The target is a STAS domain-containing protein from a Planctomycetaceae bacterium.

Target sequence: MADKDLVTTEVVDGVTILSFSANQVSLTESVMPLVSSAFLAAADADPPKVVLDMGNVAFFSSSFIEVMFRLWNRINKCENSGFAISGLNAYCKEILEVTNLTTVWNVYSTRDEAVAALRDA

Starting binder sequence: DSSEEEEVIKEAKEVVERLRKKVDNGEEVTEEDVDEALRYFMKIVPLLLKKFAELKKSDDGDEDSEELIKEIQEIDKEIKNLILIAIQLIN

The two are predicted to dock like this:
């Protein structure tokens, strides 16, 4: 276990919520192994319904985009699965728009909205 | 390097064209086809983010830069769509 849990995992109503424990996190190459490991574990839920709460994230690199895309691709193979993102700041949201990922993933203002969407689906 | 960026764009277009042709013609799509497409997707995304960051830094509407970004975005959109189709065809 790392000295500090960067990725926080909790389950609410069958929905796995991934979030970040530090304020203003930068998701870059140095933390990708830890982030990828936590995301892989979340994909093992049955069914895998995952909310990625980006509320504490200041920015992210293309490596993080790859991690998200691979998680989603794995989850999307399962019945009753779901993936949603919440809490993006304006810069991070613009990055997803520029890379055409807002047409692939549902984005919500709050984690509660994202959880409700996946719970009710 | 500008010449390396142009090569990545050219190669990504070739990959997109090859995969699109296989999909349209009903040819067998393999895991290696998907792996190749994923490799180029992972080259295009950082390039797009780099060009977008450069545009934001200039704080204006450089028409040549905007046209290049749109070209890269079209490749990005199409390669993602083809990957999703190809994964469905394999499964």

All structures and effects described here are computational predictions, and none has been confirmed by experiment.

Round 1 applies Asp35→Asn/Met42→Arg to the starting binder, which is the initial template. Both positions lie in helix 2, where Met42 rests against target Glu66 and Asp35 has no persistent partner. The pair is worth noting because it impairs predicted binding. The variant cannot be placed reliably on the target, so contacts offer no explanation.

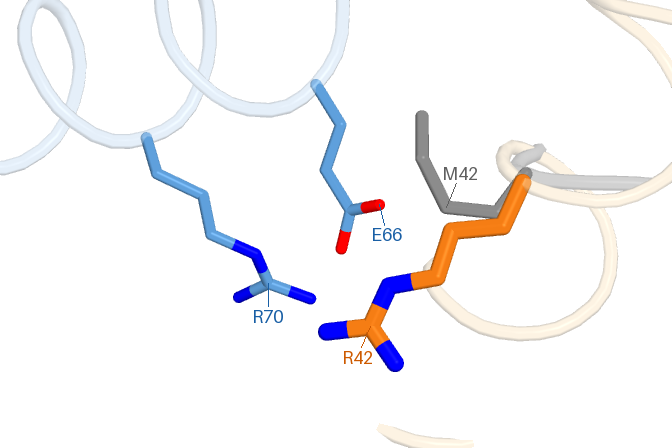
Met42→Arg overlaid on the template's pose near target Glu66 and Arg70, with the old side chain gray, the new one orange and target residues blue. Only one of the repeated predictions is pictured each time, with dashes for its possible hydrogen bonds; the text goes by what most predictions agree on, which may be fewer bonds.

Round 2 tests Val45→Ile/Lys56→Glu, also in helix 2. Val45 touches target Ile65, and Lys56 forms a salt bridge with target Glu94. The prediction places the variant below the template. Its binding mode is unresolved, but a glutamate facing Glu94 could turn attraction into repulsion.

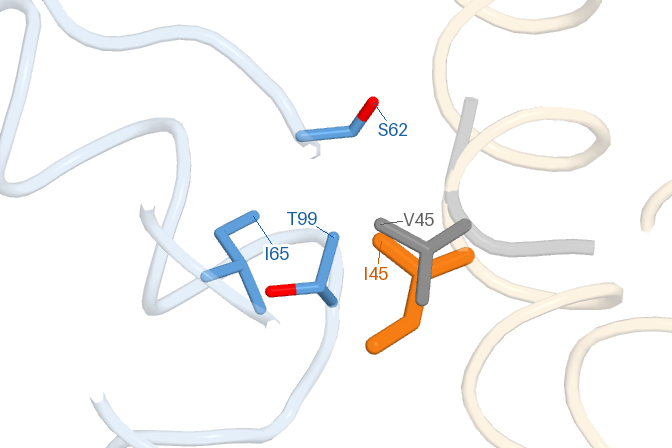
Val45→Ile with target Ser62, Ile65 and Thr99.

Round 3 moves to helix 3 with Gln73→Glu/Leu84→Met. Gln73 hydrogen-bonds to the backbone of target Val98 and, through its own backbone, to target Asn100, while Leu84 leans on target Trp72. Introducing the pair gives a decline in predicted binding. No dependable pose emerges, though glutamate's inability to donate a side-chain hydrogen bond may contribute.

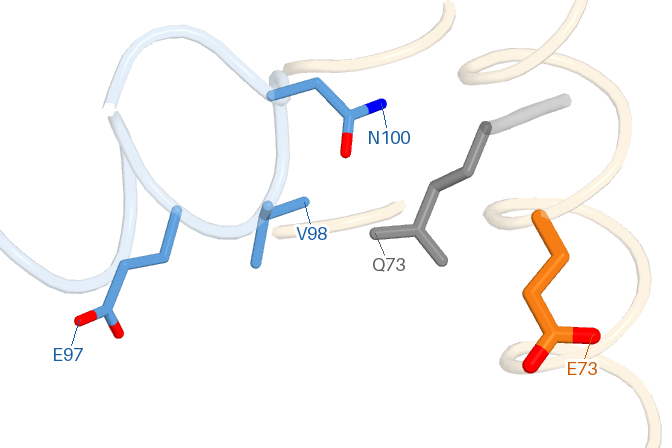
Gln73→Glu overlaid on the template's pose near target Glu97, Val98 and Asn100.

Round 4 combines Phe52→Pro/Lys80→Ala. Phe52, in helix 2, covers target Glu94 and Val98. Lys80, in helix 3, hydrogen-bonds to the target's Thr99 backbone and lies along its Asn100, Leu101 and Val104. Predicted binding strength stays about the same, and the template is retained. The contacts do not explain such tolerance, and with the variant's placement uncertain, it is weak evidence that either residue is dispensable.

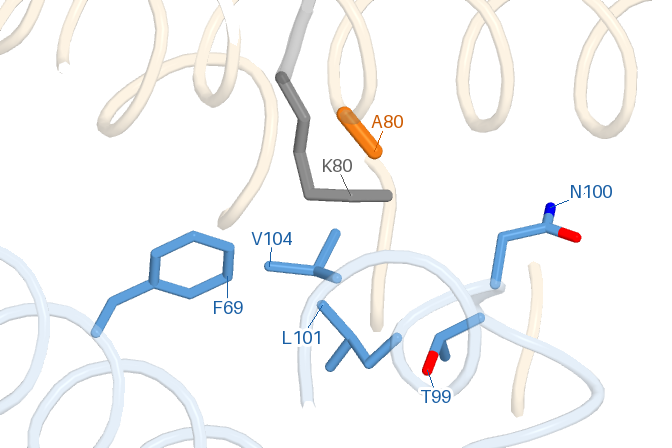
Lys80→Ala with target Phe69, Thr99, Asn100, Leu101 and Val104.

Round 5 makes Leu49→Pro/Gln73→Pro. Leu49, in helix 2, sits against target Ser62, Ile95 and Thr99, and Gln73 bonds to target Val98 and Asn100. With these mutations, the binder is expected to grip more loosely than the template. No clear pose results. Proline can distort helices, although the tolerated proline of round 4 cautions against blaming that alone.

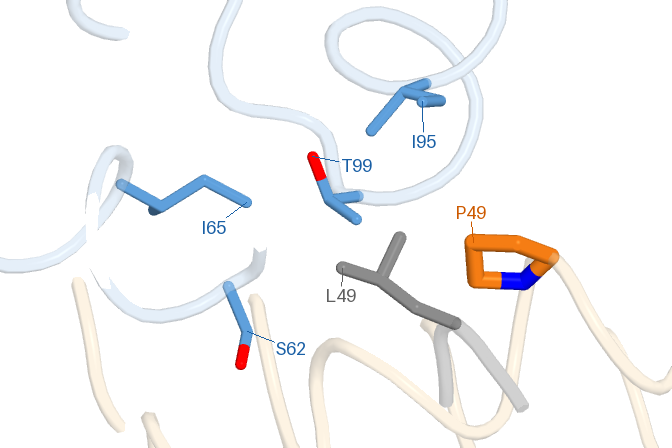
Leu49→Pro with target Ser62, Ile65, Ile95 and Thr99.

Round 6 tries Leu49→Ala/Lys77→Tyr, altering the leucine beside target Ile95 and a helix 3 lysine that only grazes target Asn100. The pair is of interest because it weakens modelled binding. The complex is poorly defined. Alanine may be too small to reach Ile95, but the tyrosine could also be responsible.

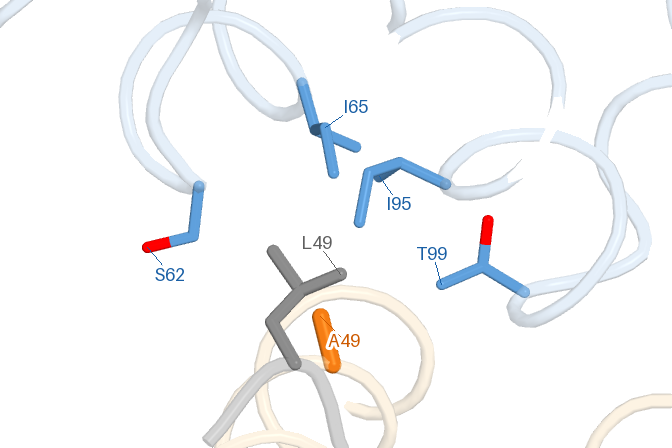
Leu49→Ala with target Ser62, Ile65, Ile95 and Thr99.

Round 7 tests Leu49→Asp/Lys56→Arg, replacing the residues that meet target Ile95 and Glu94, respectively. The variant ranks below the template in predicted binding. Its position is uncertain, but since arginine preserves the positive charge, the carboxylate introduced beside a nonpolar surface is the likelier liability.

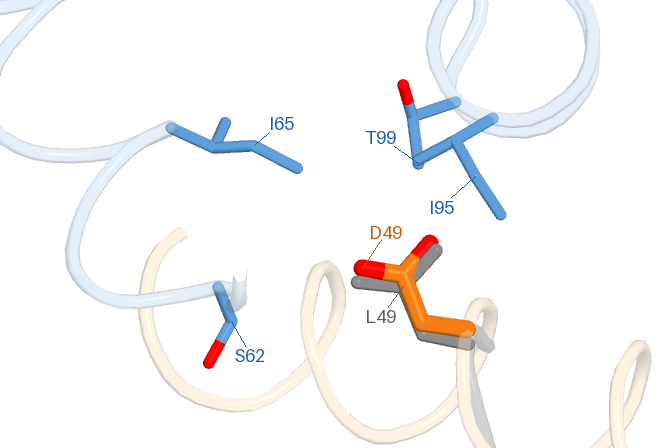
Leu49→Asp overlaid on the template's pose near target Ser62, Ile65, Ile95 and Thr99.

Round 8 pairs Lys56→Met/Lys80→Gln, at the salt bridge to target Glu94 and the contact with the target's Asn100 loop. Making both mutations brings a drop in computed binding. No trustworthy pose is obtained. Methionine cannot form the salt bridge, which may matter more here, given that Lys80 was replaced without evident cost in round 4.

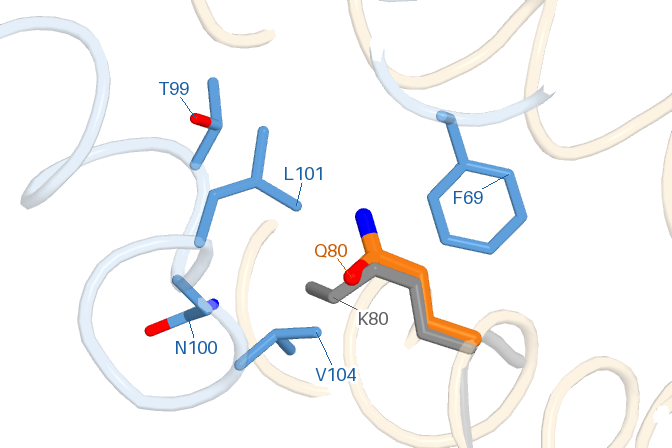
Lys80→Gln overlaid on the template's pose near target Phe69, Thr99, Asn100, Leu101 and Val104.

Round 9 introduces Leu49→Lys/Gln73→Asn at the positions facing target Ile95 and Val98. For this variant, predicted binding strength falls. The model settles on no firm arrangement. Lysine would bring charge to a largely nonpolar patch, and the shorter asparagine might not reach the Val98 backbone.

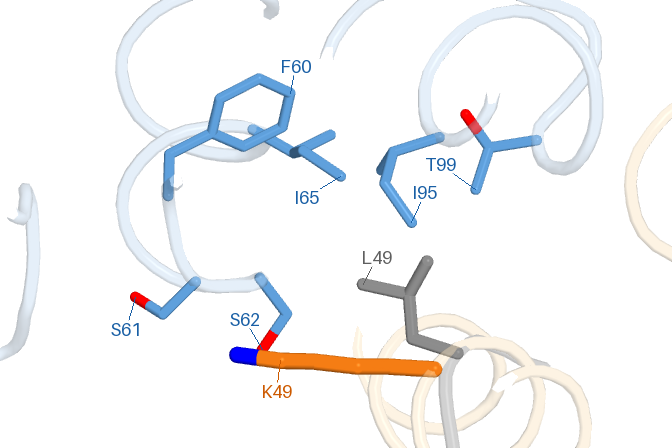
Leu49→Lys overlaid on the template's pose near target Phe60, Ser61, Ser62, Ile65, Ile95 and Thr99.

Round 10 alters the same contacts with Leu49→Thr/Gln73→Trp. Once both are made, the binder is predicted to hold the target less tightly than the template does. The pose is again doubtful. Either a hydroxyl beside target Ile95 or a bulky indole replacing the hydrogen-bonding amide could be at fault.

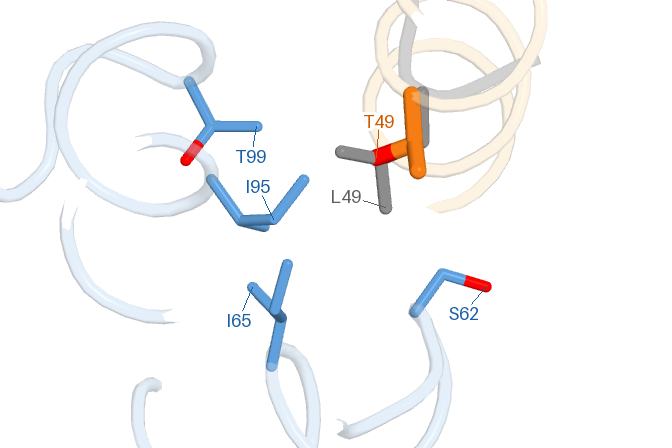
Leu49→Thr overlaid on the template's pose near target Ser62, Ile65, Ile95 and Thr99.

Round 11 applies Phe52→Val/Gln73→Arg, changing two residues that both contact target Val98. The combination merits attention because it reduces predicted binding. No reliable structure shows why. Since round 4 removed the Phe52 ring with little effect, suspicion falls somewhat more on the change at Gln73.

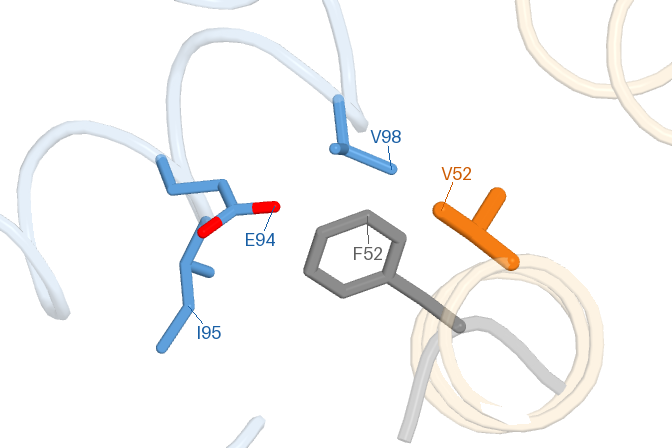
Phe52→Val with target Glu94, Ile95 and Val98.

Round 12 tests Leu48→Ile/Ile79→Gln. Leu48, in helix 2, touches target Val98 and Thr99, whereas Ile79, in helix 3, has no lasting contact. The prediction puts the variant above the template, which it replaces. Ile48 keeps Val98, and Gln79 hydrogen-bonds to target Asn100. The pose shifts, so that binder Ile90 takes over target Trp72 from Leu84, Pro46 leaves target Ser62, and Lys80 leaves target Leu101. An amide plausibly suits the polar Asn100 better than isoleucine does, although neither mutation is tested alone.

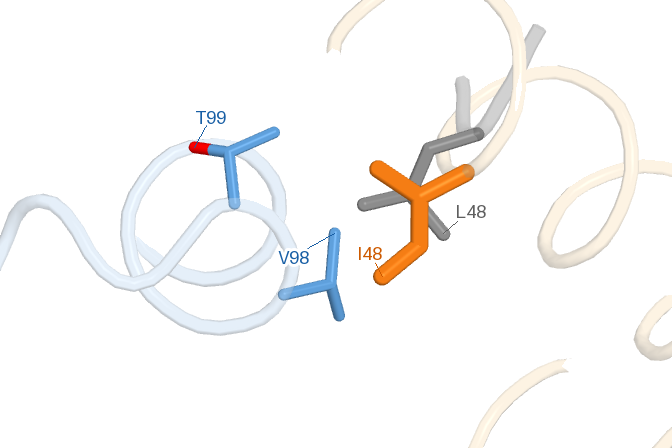
Leu48→Ile with target Val98 and Thr99.

Round 13 makes Phe41→Ser/Ile87→Leu. In the new template, Phe41 of helix 2 lies against target Leu101, and Ile87 of helix 3 brushes target Val104. Introducing the pair produces a large decline in predicted binding. The variant has no well-defined pose. Trading an aromatic ring for a small polar group probably costs more than the conservative leucine substitution.

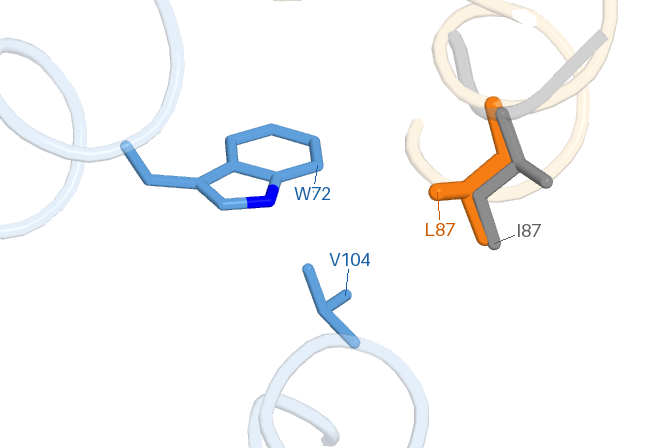
Ile87→Leu with target Trp72 and Val104.

Round 14 combines Leu38→Met/Lys80→Asn/Ile83→Asn. Leu38, in helix 2, meets target Phe69, while Lys80 and Ile83, in helix 3, meet target Asn100 and Val104, respectively. Predicted binding strength shrinks sharply. The complex cannot be modelled with confidence, but a polar residue at position 83 may be a poor match for the target's hydrophobic surface.

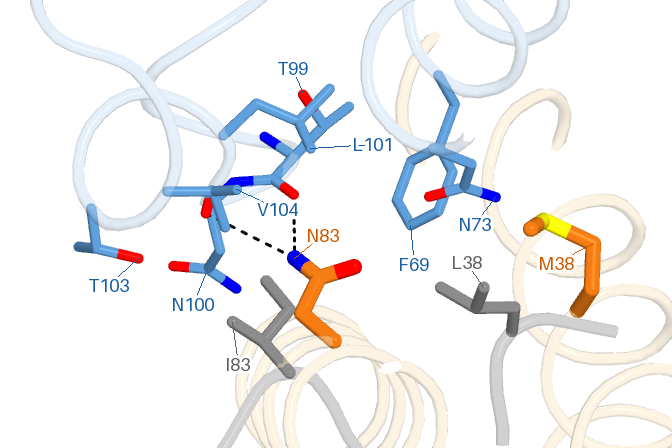
Ile83→Asn and Leu38→Met with target residues including Phe69, Asn100, Leu101 and Val104.

Round 15 applies Leu38→Phe/Pro46→Asp/Leu49→Val along helix 2. Leu38 touches target Phe69, Pro46 has no persistent partner, and Leu49 touches target Ile95 and Thr99. With these in place, the binder is expected to grip far more tightly, and the variant becomes the template. Phe38 spreads across target Glu66, Phe69 and Arg70, Asp46 hydrogen-bonds to target Ser62, and Val49 retains Ile95.

As the pose adjusts, binder Ile48, Phe52 and Gln73 engage target Thr99, Ile95 and the Val98 backbone, respectively, while Phe41 leaves target Leu101 and Ile90 leaves target Trp72. The broader ring, the added hydrogen bond and removal of a helical proline may all help. Unlike the earlier replacements for Leu49, valine is branched and wholly nonpolar.

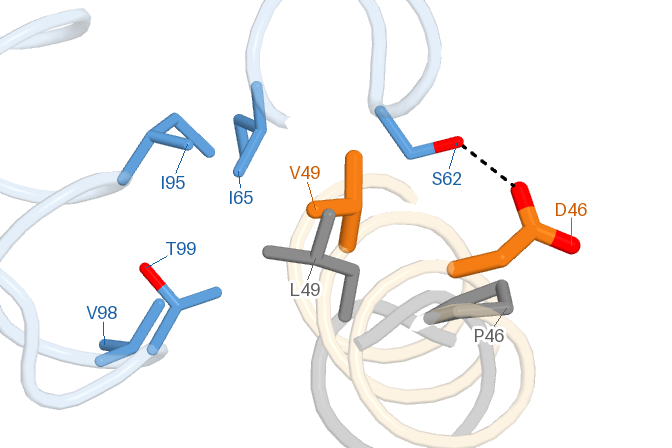
Leu49→Val and Pro46→Asp with target Ser62, Ile65, Ile95, Val98 and Thr99.

Round 16 tests Met42→Arg/Val45→Asp, whose original residues rest on target Glu66 and Ile65, respectively. The pair is notable because it impairs predicted binding. The binder adopts a different pose, with Arg42 forming a salt bridge to Glu66 and Asp45 hydrogen-bonding to target Ser62 and the backbone of Ser62 and Ser63. These polar contacts apparently fail to repay the lost hydrophobic contact with Ile65 and the cost of stripping water from a carboxylate.

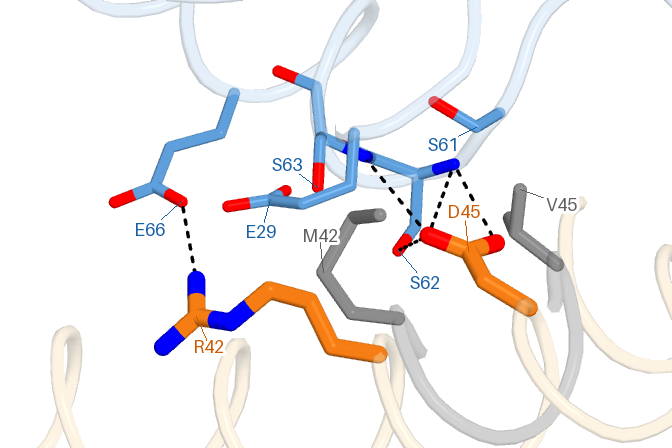
Val45→Asp and Met42→Arg near target Ser61, Ser62, Ser63 and Glu66, with the old binder overlaid on the new pose.

Round 17 introduces Ala86→Leu/Ile90→Met near the end of helix 3, where neither residue holds a steady contact. Computed binding places the variant above the template, and it is carried forward. Leu86 reaches target Phe69. Met90 lies along target Arg70 and Asn73, with backbone hydrogen bonds to the target's Asn73 and Lys77. The longer side chains probably cover surface that was out of reach.

The pose also shifts, giving binder Asp35 a salt bridge to target Arg70 and bringing Phe41 to target Ile65 and Met42 to target Ser63. Binder Asp46, Ile48 and Phe52 lose their close fit against target Ser62, Thr99 and Glu94, respectively.

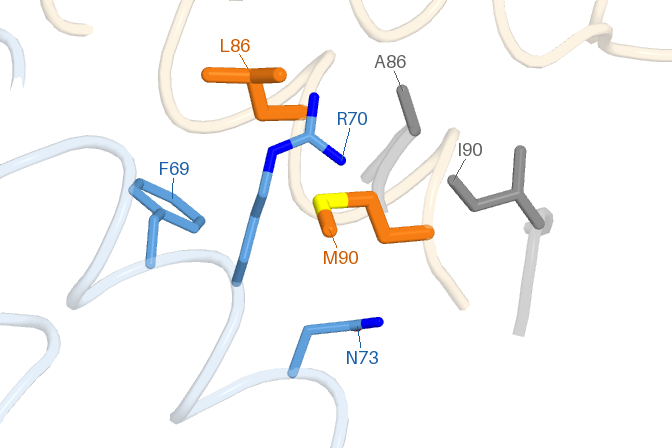
Ile90→Met and Ala86→Leu near target Phe69, Arg70 and Asn73, with the old binder overlaid on the new pose.

Round 18 makes Arg39→Lys/Met42→Arg in helix 2. Arg39 has no regular partner, and Met42 lies against target Ser62, Ser63 and Glu66. Introducing the pair yields an improvement in predicted binding and a new template. Lys39 stays unengaged, while Arg42 keeps both serines and forms a salt bridge with Glu66, the likely source of the gain. The same arginine accompanied losses in rounds 1 and 16, so its value seems to depend on the surrounding residues and pose.

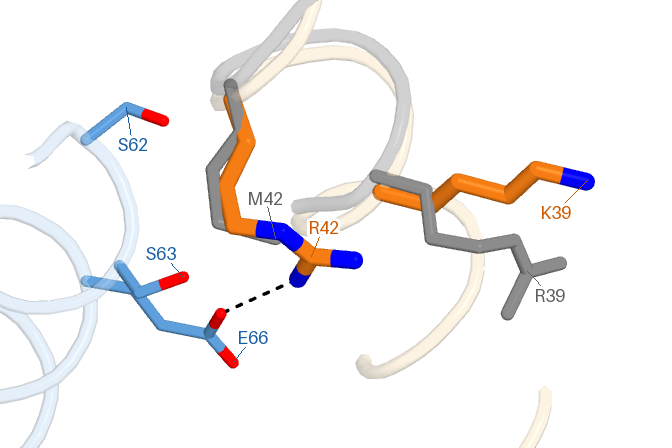
Met42→Arg and Arg39→Lys with target Ser62, Ser63 and Glu66.

Round 19 applies Glu4→Gln/Asp62→Ser/Leu84→Val in binder helix 1, a loop and helix 3, respectively. None of these residues has a sustained target contact in the template. Predicted binding strength is essentially unchanged, and the mutations are not kept. The new residues are likewise unengaged, which probably explains the result, although binder Ile48 loses touch with target Val98.

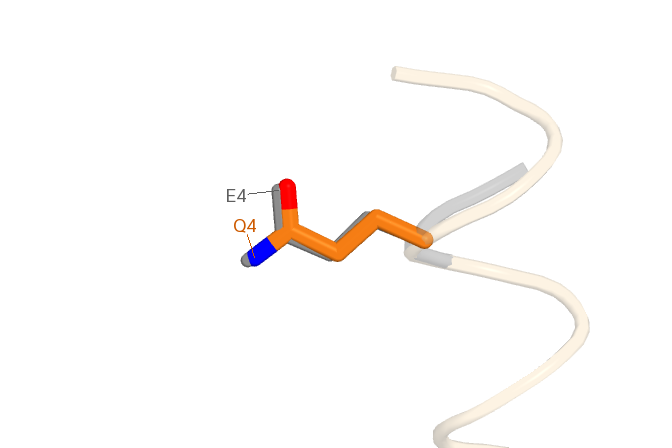
Glu4→Gln, with no target residue near enough to be drawn.

The best design overall is that of round 18, which carries the mutations of rounds 12, 15, 17 and 18. It is predicted to bind far better than the starting binder, through a confidently modelled interface.

Final binder sequence: DSSEEEEVIKEAKEVVERLRKKVDNGEEVTEEDVDEAFKYFRKIVDLIVKKFAELKKSDDGDEDSEELIKEIQEIDKEQKNLILILIQLMN

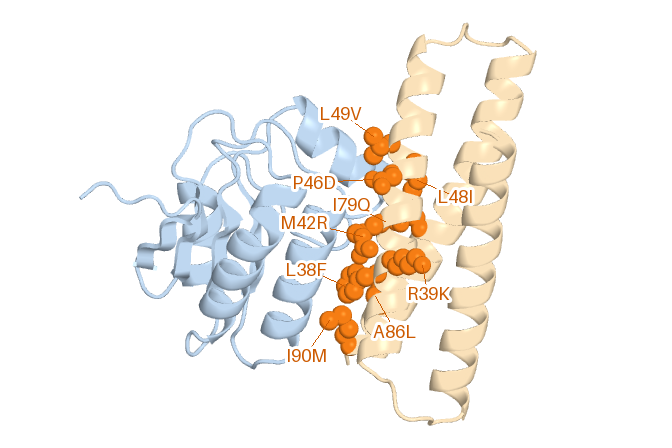
The final complex, with the target pale blue, the binder pale orange and side chains that differ from the start shown as orange spheres.

The predictions favor a hydrophobic center on helices 2 and 3. Aromatic residues at binder positions 38 and 41 and aliphatic ones at 83, 86 and 87 surround target Phe69, also reaching the target's Ile65, Trp72 and Leu101. Binder Val45, Ile48, Val49 and Phe52 extend this nonpolar face over target Thr99, Val98 and Ile95, and the long side chain of binder Met90 lies along target Arg70 and Asn73.

Around this center, the predictions favor complementary polar groups. Binder Asp35, Arg42 and Lys56 pair with target Arg70, Glu66 and Glu94, respectively. Binder Asp46, Asp76 and Gln79 hydrogen-bond to target Ser62, Asn100 and the Thr99 backbone, in that order.

They disfavor polar or charged residues at binder positions 41, 45, 49 and 83, alanine or proline at 49, and loss of the positive charge at 56. Every variant replacing binder Gln73 also fares worse, although that residue has no steady contact in the final model. Because mutations were always made in groups, each of these preferences is an inference from combined effects.